Tuning a minibinder against a DUF1292 domain-containing protein

The surface this binder covers is made mostly of β-strands, with a patch of methionine, isoleucine and other nonpolar side chains alongside several acidic ones. It belongs to a DUF1292 domain-containing protein from Pseudomonadota.

Target sequence: MNDNDKFDAFDFIINEEDEVMLLLYAREGEAKDAVIEIDAGNRSAVLYRNEEDGVVIDRIPDDAFDSLQDADSLMVCELSREEKEEDVEIVRAYEADIVL

Starting minibinder, 94 residues: LPPLKEPLFLYVKVNGVEYSEEAKDQEEAEKLIKYLISVYKNQKDIPKSQEVPVEIRLLNSNGKTLASAEGEAKAREVPYLLKAVQEWLRRRGQ

The two are predicted to dock like this:
Amino acid sequence: MNDNDKFDAFDFIINEEDEVMLLLYAREGEAKDAVIEIDAGNRSAVLYRNEEDGVVIDRIPDDAFDSLQDADSLMVCELSREEKEEDVEIVRAYEADIVL
Amino acid sequence: LPPLKEPLFLYVKVNGVEYSEEAKDQEEAEKLIKYLISVYKNQKDIPKSQEVPVEIRLLNSNGKTLASAEGEAKAREVPYLLKAVQEWLRRRGQ
């Protein structure tokens, strides 16, 4: 991952109950009425955190994609990490409505 | 980075209720977090949509903060804040 692209970095986490959450490097602005629009053909998505900010997700891992087929929403957590620091702050958690 | 083999300290305060515990290493810290995820996932005292004050802090043996979350969150979001801390801790060891 390029250091200049860390705001677009993401990772899908699947728990033991097959629930999916998304970890995302924090972006400016609060989330509001978040929606994730999934392109099933390409296994990609755009997460709209609010009216002004869409985050491109170029590939959804296959296991996460399968779990998202049965879900109404996706829990998102945003992480803030300063360059060259090893610590992290989780700055937001919210649900995004899934649109296929 | 390799998994931490030093004591870690976990502090969690949700809606004024505090939990603090020492873990002897990273593996034990991950288990404590998993326990708390279950606690907050199953709690019935706070309505799921109610925003409450949350403070989560994981420290190393030198008192340095490794991961944190502070602010207001809906009660149903608390387990996921804890999961994010846990996943960050795991990823340090990759």
């Amino acid at each position: 991952m390029n250091d200049n692209d860390k705001f677009d970095a993401f990772d899908f986490i699947i728990n033991e109950e097959d629930e999916v959450m998304l970890l995302l490097y924090a972006r400016e602005g609060e989330a509001k009425d978040a929606v994730i629009e999934i392109d099933a053909g390409n296994r990609s998505a755009v997460l709209y955190r609010n009216e002004e900010d869409g985050v491109v997700i170029d590939r959804i891992p296959d296991d996460a994609f399968d779990s998202l087929q049965d879900a109404d929403s996706l829990m998102v957590c945003e992480l803030s990490r300063e360059e060259k620091e090893e610590d992290v702050e989780i700055v937001r958690a919210y649900e995004a409505d899934i649109v296929l | 980075l390799p998994p931490l083999k030093e004591p870690l300290f976990l502090y969690v305060k949700v809606n004024g209720v505090e939990y603090s515990e020492e873990a002897k290493d990273q593996e034990e810290a991950e288990k404590l977090i998993k326990y708390l995820i279950s606690v907050y996932k199953n709690q019935k005292d706070i309505p799921k949509s109610q925003e409450v004050p949350v403070e989560i802090r994981l420290l190393n043996s030198n008192g340095k903060t490794l991961a944190s979350a502070e602010g207001e969150a809906k009660a149903r979001e608390v387990p996921y804040l804890l999961k994010a801390v846990q996943e960050w801790l795991r990823r340090r060891g990759q």

At the outset, binder strand 4 pairs with the backbone of target V88 and I90, while binder helix 2 lies across target I13, M21, M75, C77 and I90. Every structure and outcome here comes from computation, not from measurement. Each round alters the parent sequence, meaning the best design so far.

Round 1. What does A69S, in binder strand 4, do to binding? Prediction: The variant is predicted to bind better. Alanine only grazes target I90, whereas serine rests against it and hydrogen-bonds to its backbone. The hydroxyl probably reinforces the strand pairing while adding little bulk. A69S enters the parent sequence.

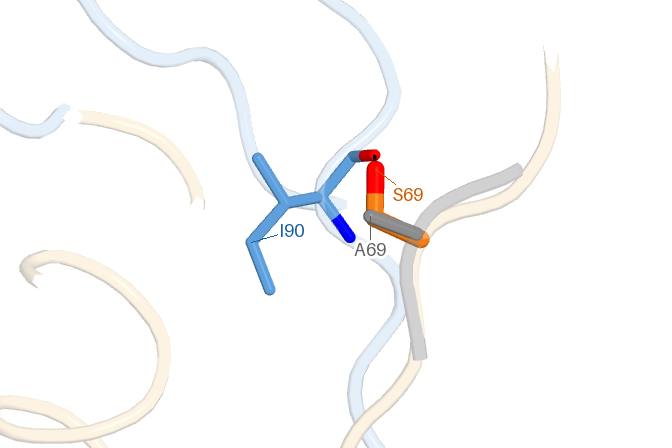
A69S beside target I90, with the old side chain gray, the new one orange and the target residue blue. Only one of the repeated predictions is pictured each time, with dashes for its possible hydrogen bonds; the text follows the consensus of the predictions, so the two can differ.

Round 2. How does the binder fare with L66V in strand 4 and R91M in helix 2? Prediction: It underperforms in silico, and neither change is kept. Valine preserves the backbone hydrogen bond to target V88. Methionine gives up arginine's salt bridge to target D11 and its contact with target K6, and merely brushes target D11 and L23. Binder W88 also loses target K6 and L79. The missing charge pair is a plausible cause, though the two changes are not separated.

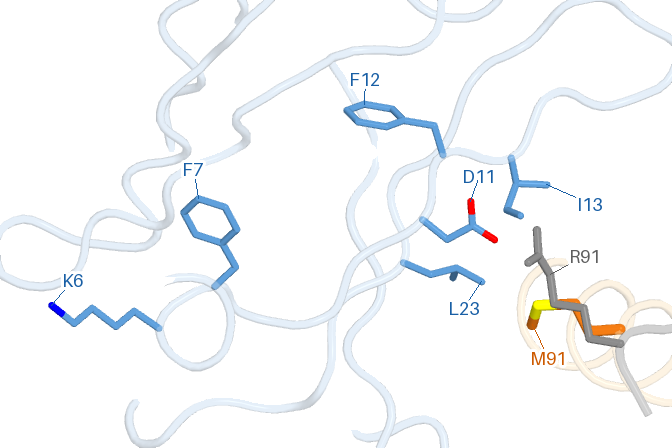
R91M among target K6, D11, I13 and L23.

Round 3. What follows from Y80K in helix 2? Prediction: Predicted binding is greatly reduced. Tyrosine lies against target M21 and M75 and hydrogen-bonds to target E19; with lysine, no reliable complex emerges. Although lysine could pair with nearby acids, it probably cannot replace a broad ring against the methionines. Binder Y80 stays.

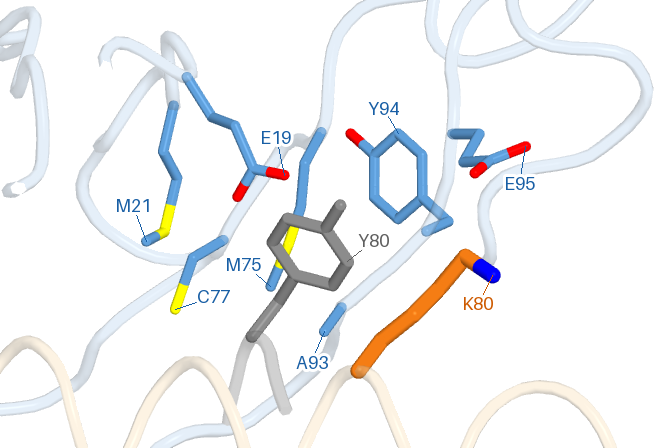
Y80K with target residues including E19, M21, M75 and E95.

Round 4. What is the effect of S69I in strand 4? Prediction: It is predicted to be very harmful. Serine touches target I90 and bonds to its backbone, while the isoleucine variant cannot be placed on the target with confidence. A branched side chain with no hydroxyl may crowd the paired strands. Serine is retained.

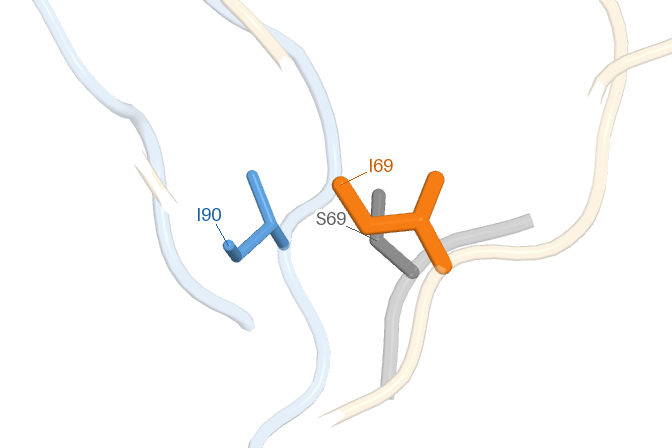
S69I next to target I90.

Round 5. What happens when helix 2 takes both E87F and W88L? Prediction: This design is predicted to bind worse. Phenylalanine keeps glutamate's contact with target I13 and adds target N15, E19 and M21. Leucine keeps target L79 and V88, exchanging target K6 for I90. The binder shifts, bringing its Y80 onto target A93 and E95 but breaking the salt bridges from binder K41 to target E19 and binder R76 to target E95. Those losses may outweigh the added packing, but neither change can be blamed alone. Both are dropped.

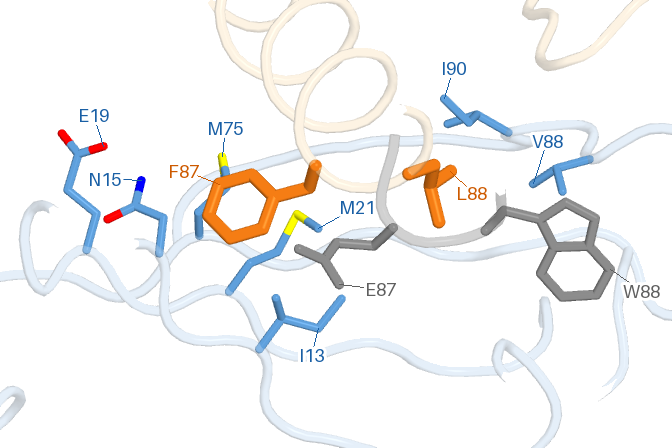
E87F and W88L with target I13, N15, E19, M21, V88 and I90.

Round 6. How does V85R in helix 2 compare with the parent sequence? Prediction: It is predicted to diminish binding sharply. Valine makes only glancing contact with target I90, yet arginine leaves no trustworthy bound arrangement. A long, charged side chain probably fits poorly beside this nonpolar patch, so valine remains.

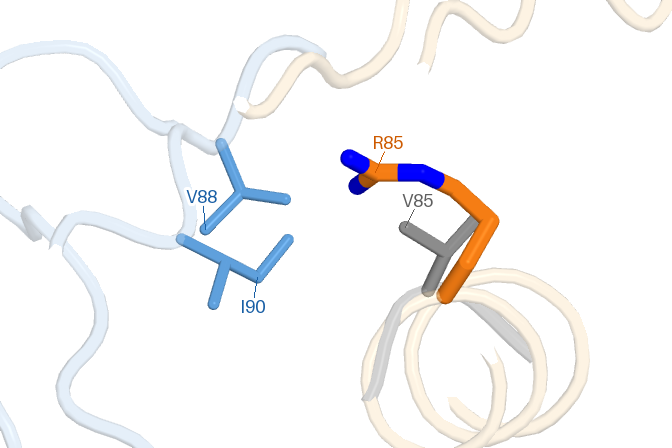
V85R laid onto the earlier design's pose, near target V88 and I90.

Round 7. What does S68L in strand 4 bring? Prediction: Predicted binding is reduced, and the change is discarded. Both residues make backbone hydrogen bonds with target V88 and I90, so the larger side chain adds no contact. Binder W88 loses target K6 and L79, which suggests an indirect cost that the local contacts do not explain.

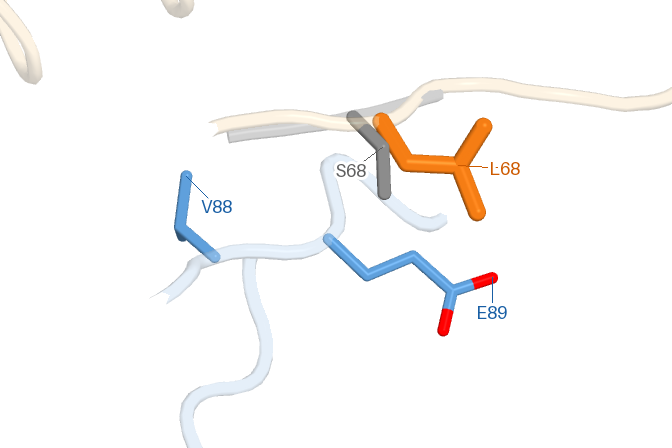
S68L alongside target V88 and E89.

Round 8. How does R91L in helix 2 turn out? Prediction: It is predicted to be harmful. Arginine's salt bridge to target D11 and contact with target K6 vanish, and leucine finds no lasting partner. Binder W88 again loses target K6 and L79. Nonpolar character seems of little use here unless the side chain reaches the target. The parent sequence stands.

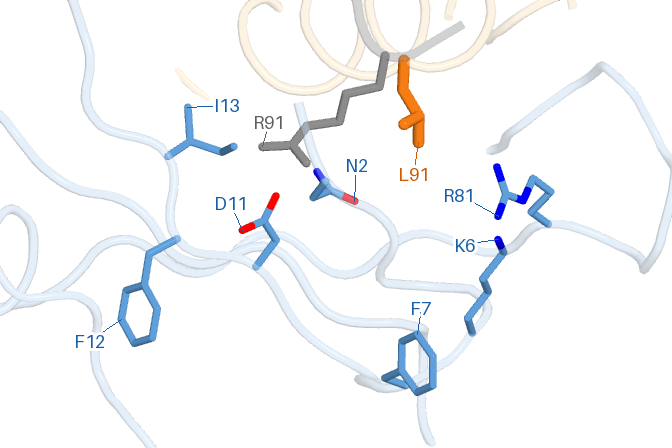
R91L with target residues including K6, F7, D11 and I13.

Round 9. What comes of E87L in helix 2? Prediction: The variant underperforms in silico and is set aside. Leucine contacts target N15 and M21 in place of I13. As in round 5, the binder moves, its Y80 gains target A93 and E95, and its K41 and R76 each lose a salt bridge. The repetition suggests that a nonpolar residue at binder position 87 encourages a less favorable fit.

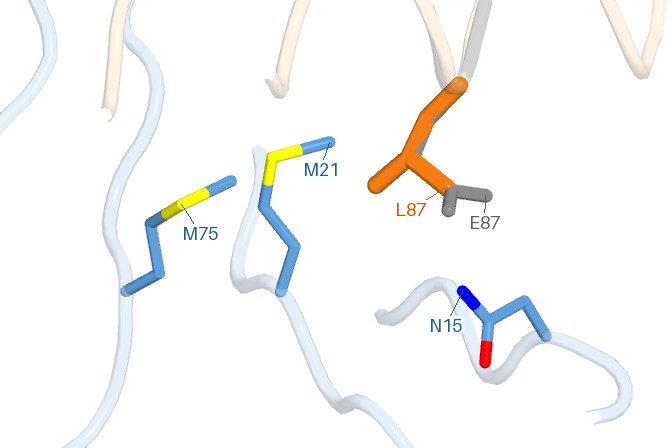
E87L near target N15, M21 and M75, with the old binder laid onto the new pose.

Round 10. What results from L1P at the binder's N-terminus together with R91Y in helix 2? Prediction: The pair is predicted to boost binding. Neither residue at position 1 holds a contact with the target. Tyrosine leaves arginine's partners, target D11 and K6, to lie on target I13, a suitable nonpolar surface for a ring. The binder shifts, and its T65 gains contact with target E86 and a backbone hydrogen bond to target D87, while links to target E19 and E95 are lost. Location makes R91Y the likelier contributor, but it is not isolated. Both changes are carried forward.

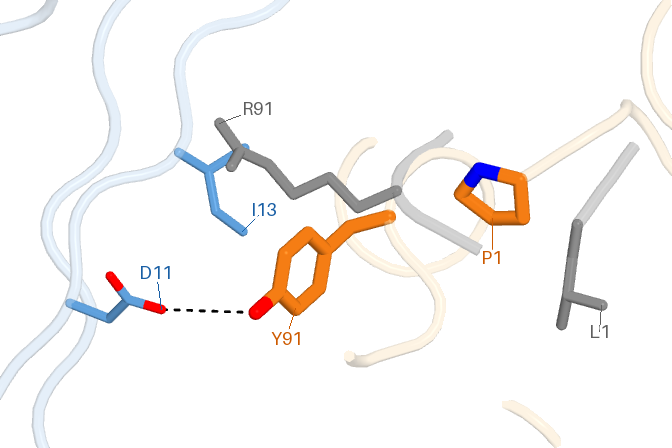
The R91Y and L1P variant with target D11 and I13, the old binder laid onto the new pose.

Round 11. How do E87R and Y91R in helix 2 perform together? Prediction: The variant is predicted to bind far worse. In the parent sequence, glutamate now hydrogen-bonds to target N15 and touches target M21, despite the like charge of target E19 nearby. Arginine at 87 instead forms a salt bridge with target D11 and meets target I13 and L23, while position 91 loses its hold on target I13. The binder moves, gaining salt bridges to target E16, E17 and E19 but losing the contacts its T65 had gained. Matching the target's negative charge is apparently not enough. Neither change is kept.

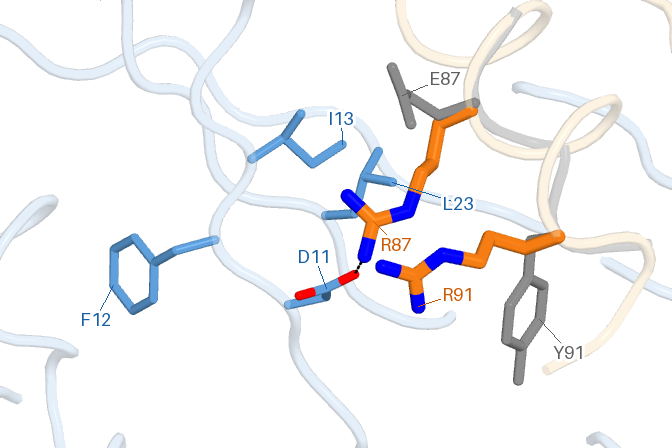
E87R and Y91R with target D11, F12, I13 and L23, the old binder laid onto the new pose.

Round 12. What does W88L in helix 2 do alone? Prediction: Predicted binding is improved. Tryptophan contacts target K6, L79 and V88; leucine settles on target V88 and I90, and may fit these aliphatic neighbors more neatly. Binder T65 loses its backbone bond, and binder E77 replaces E51 near the like-charged target E30. W88L joins the parent sequence. The contrast with round 5 could reflect either the absence of E87F or the different parent sequence.

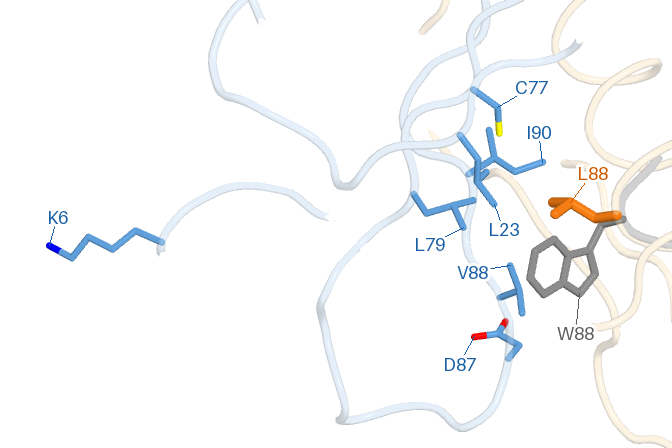
W88L among target K6, L79, V88 and I90.

Round 13. What is the outcome of Y91I in helix 2? Prediction: Predicted binding is essentially unchanged. Isoleucine keeps the contact with target I13 but lacks the hydrogen bond that tyrosine now makes to target D11. In this arrangement, the packing seems to matter more than that bond. Tyrosine stays.

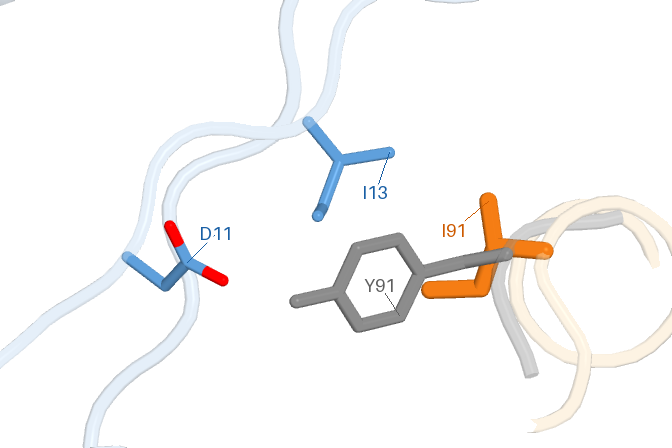
Y91I beside target D11 and I13.

Round 14. How does the design respond to S69L in strand 4? Prediction: It underperforms in silico by a wide margin. Leucine still touches target I90, but the hydrogen bond to that residue's backbone disappears and the binder shifts. Together with rounds 1 and 4, this points to a preference for a small hydrogen-bonding side chain. Serine remains.

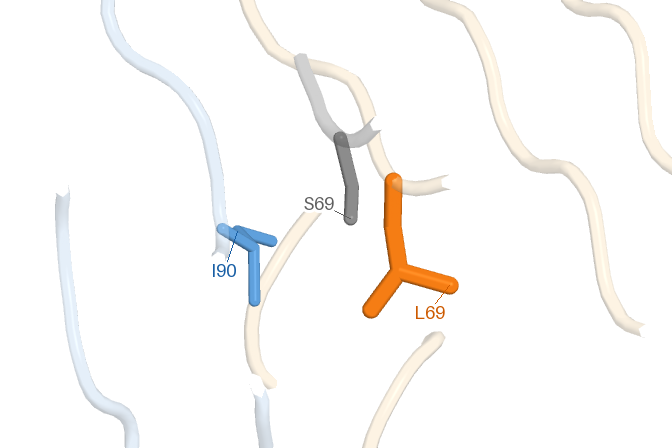
S69L against target I90.

Round 15. What do L66R in strand 4 and K83R in helix 2 yield? Prediction: Together they are predicted to be very harmful, and both are dropped. Position 66 skims target V88 before and after, with arginine also brushing target D87. Position 83 keeps its salt bridge to target E19 and contact with target M75. Elsewhere, binder L81 loses target A93, and binder Y91 loses its bond to target D11. These modest differences do not explain so large a drop.

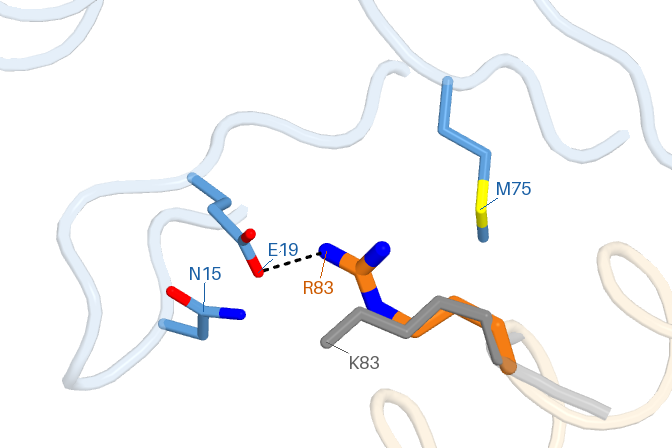
K83R with target N15, E19 and M75.

Round 16. What about T65S, in a binder loop? Prediction: It is predicted to be harmless, with no clear gain. Both residues touch target D87, and serine adds a hydrogen bond to it, perhaps worth little in competition with water. Threonine is retained.

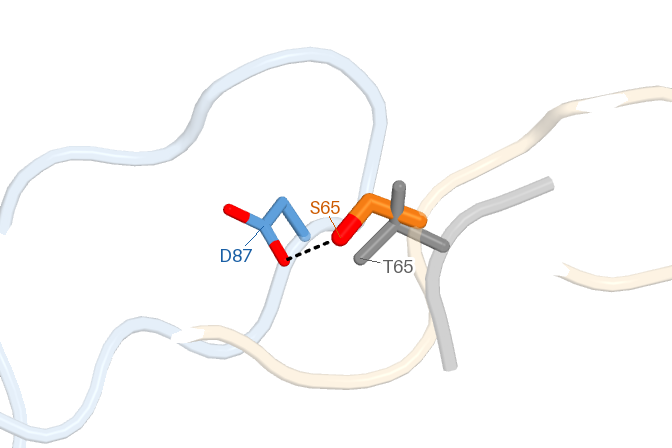
T65S next to target D87.

The best design is the one from round 12, carrying L1P, A69S, W88L and R91Y. It is predicted to bind far better than the starting binder, with a confidently modelled interface.

Final sequence: PPPLKEPLFLYVKVNGVEYSEEAKDQEEAEKLIKYLISVYKNQKDIPKSQEVPVEIRLLNSNGKTLASSEGEAKAREVPYLLKAVQELLRYRGQ

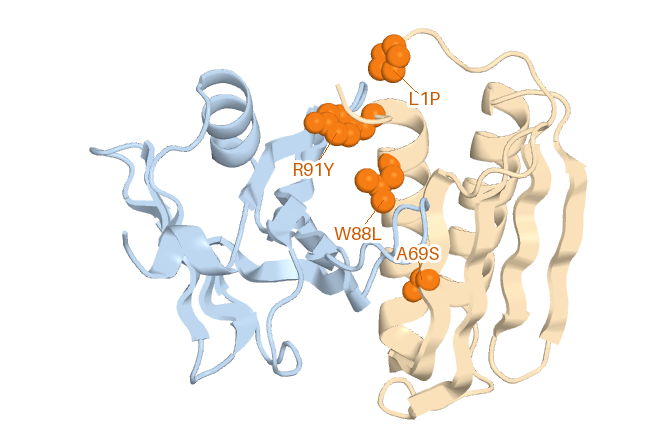
The final complex, with the target pale blue, the binder pale orange and the side chains that differ from the start as orange spheres.

For this target, the predictions favor a binder that pairs a strand with target V88 and I90 and lays a helix across the neighboring nonpolar patch. On the binder strand, they favor serine at 68 and at 69, where it bonds to the backbone of target I90. On the binder helix, they favor tyrosine at 80 against target M75, compact valine at 85, glutamate at 87 bonded to target N15, and leucine at 88 against target V88 and I90. Binder position 91 can cover target I13 with either tyrosine or isoleucine, while binder K83 and R90 pair with target E19 and E17.

The predictions disfavor bulky nonpolar residues at binder positions 68 and 69, positive charge at 80 or 85, the tested replacements of glutamate 87, and L66R combined with K83R. Although the target is acidic, no variant that adds positive charge to the binder is predicted to bind better.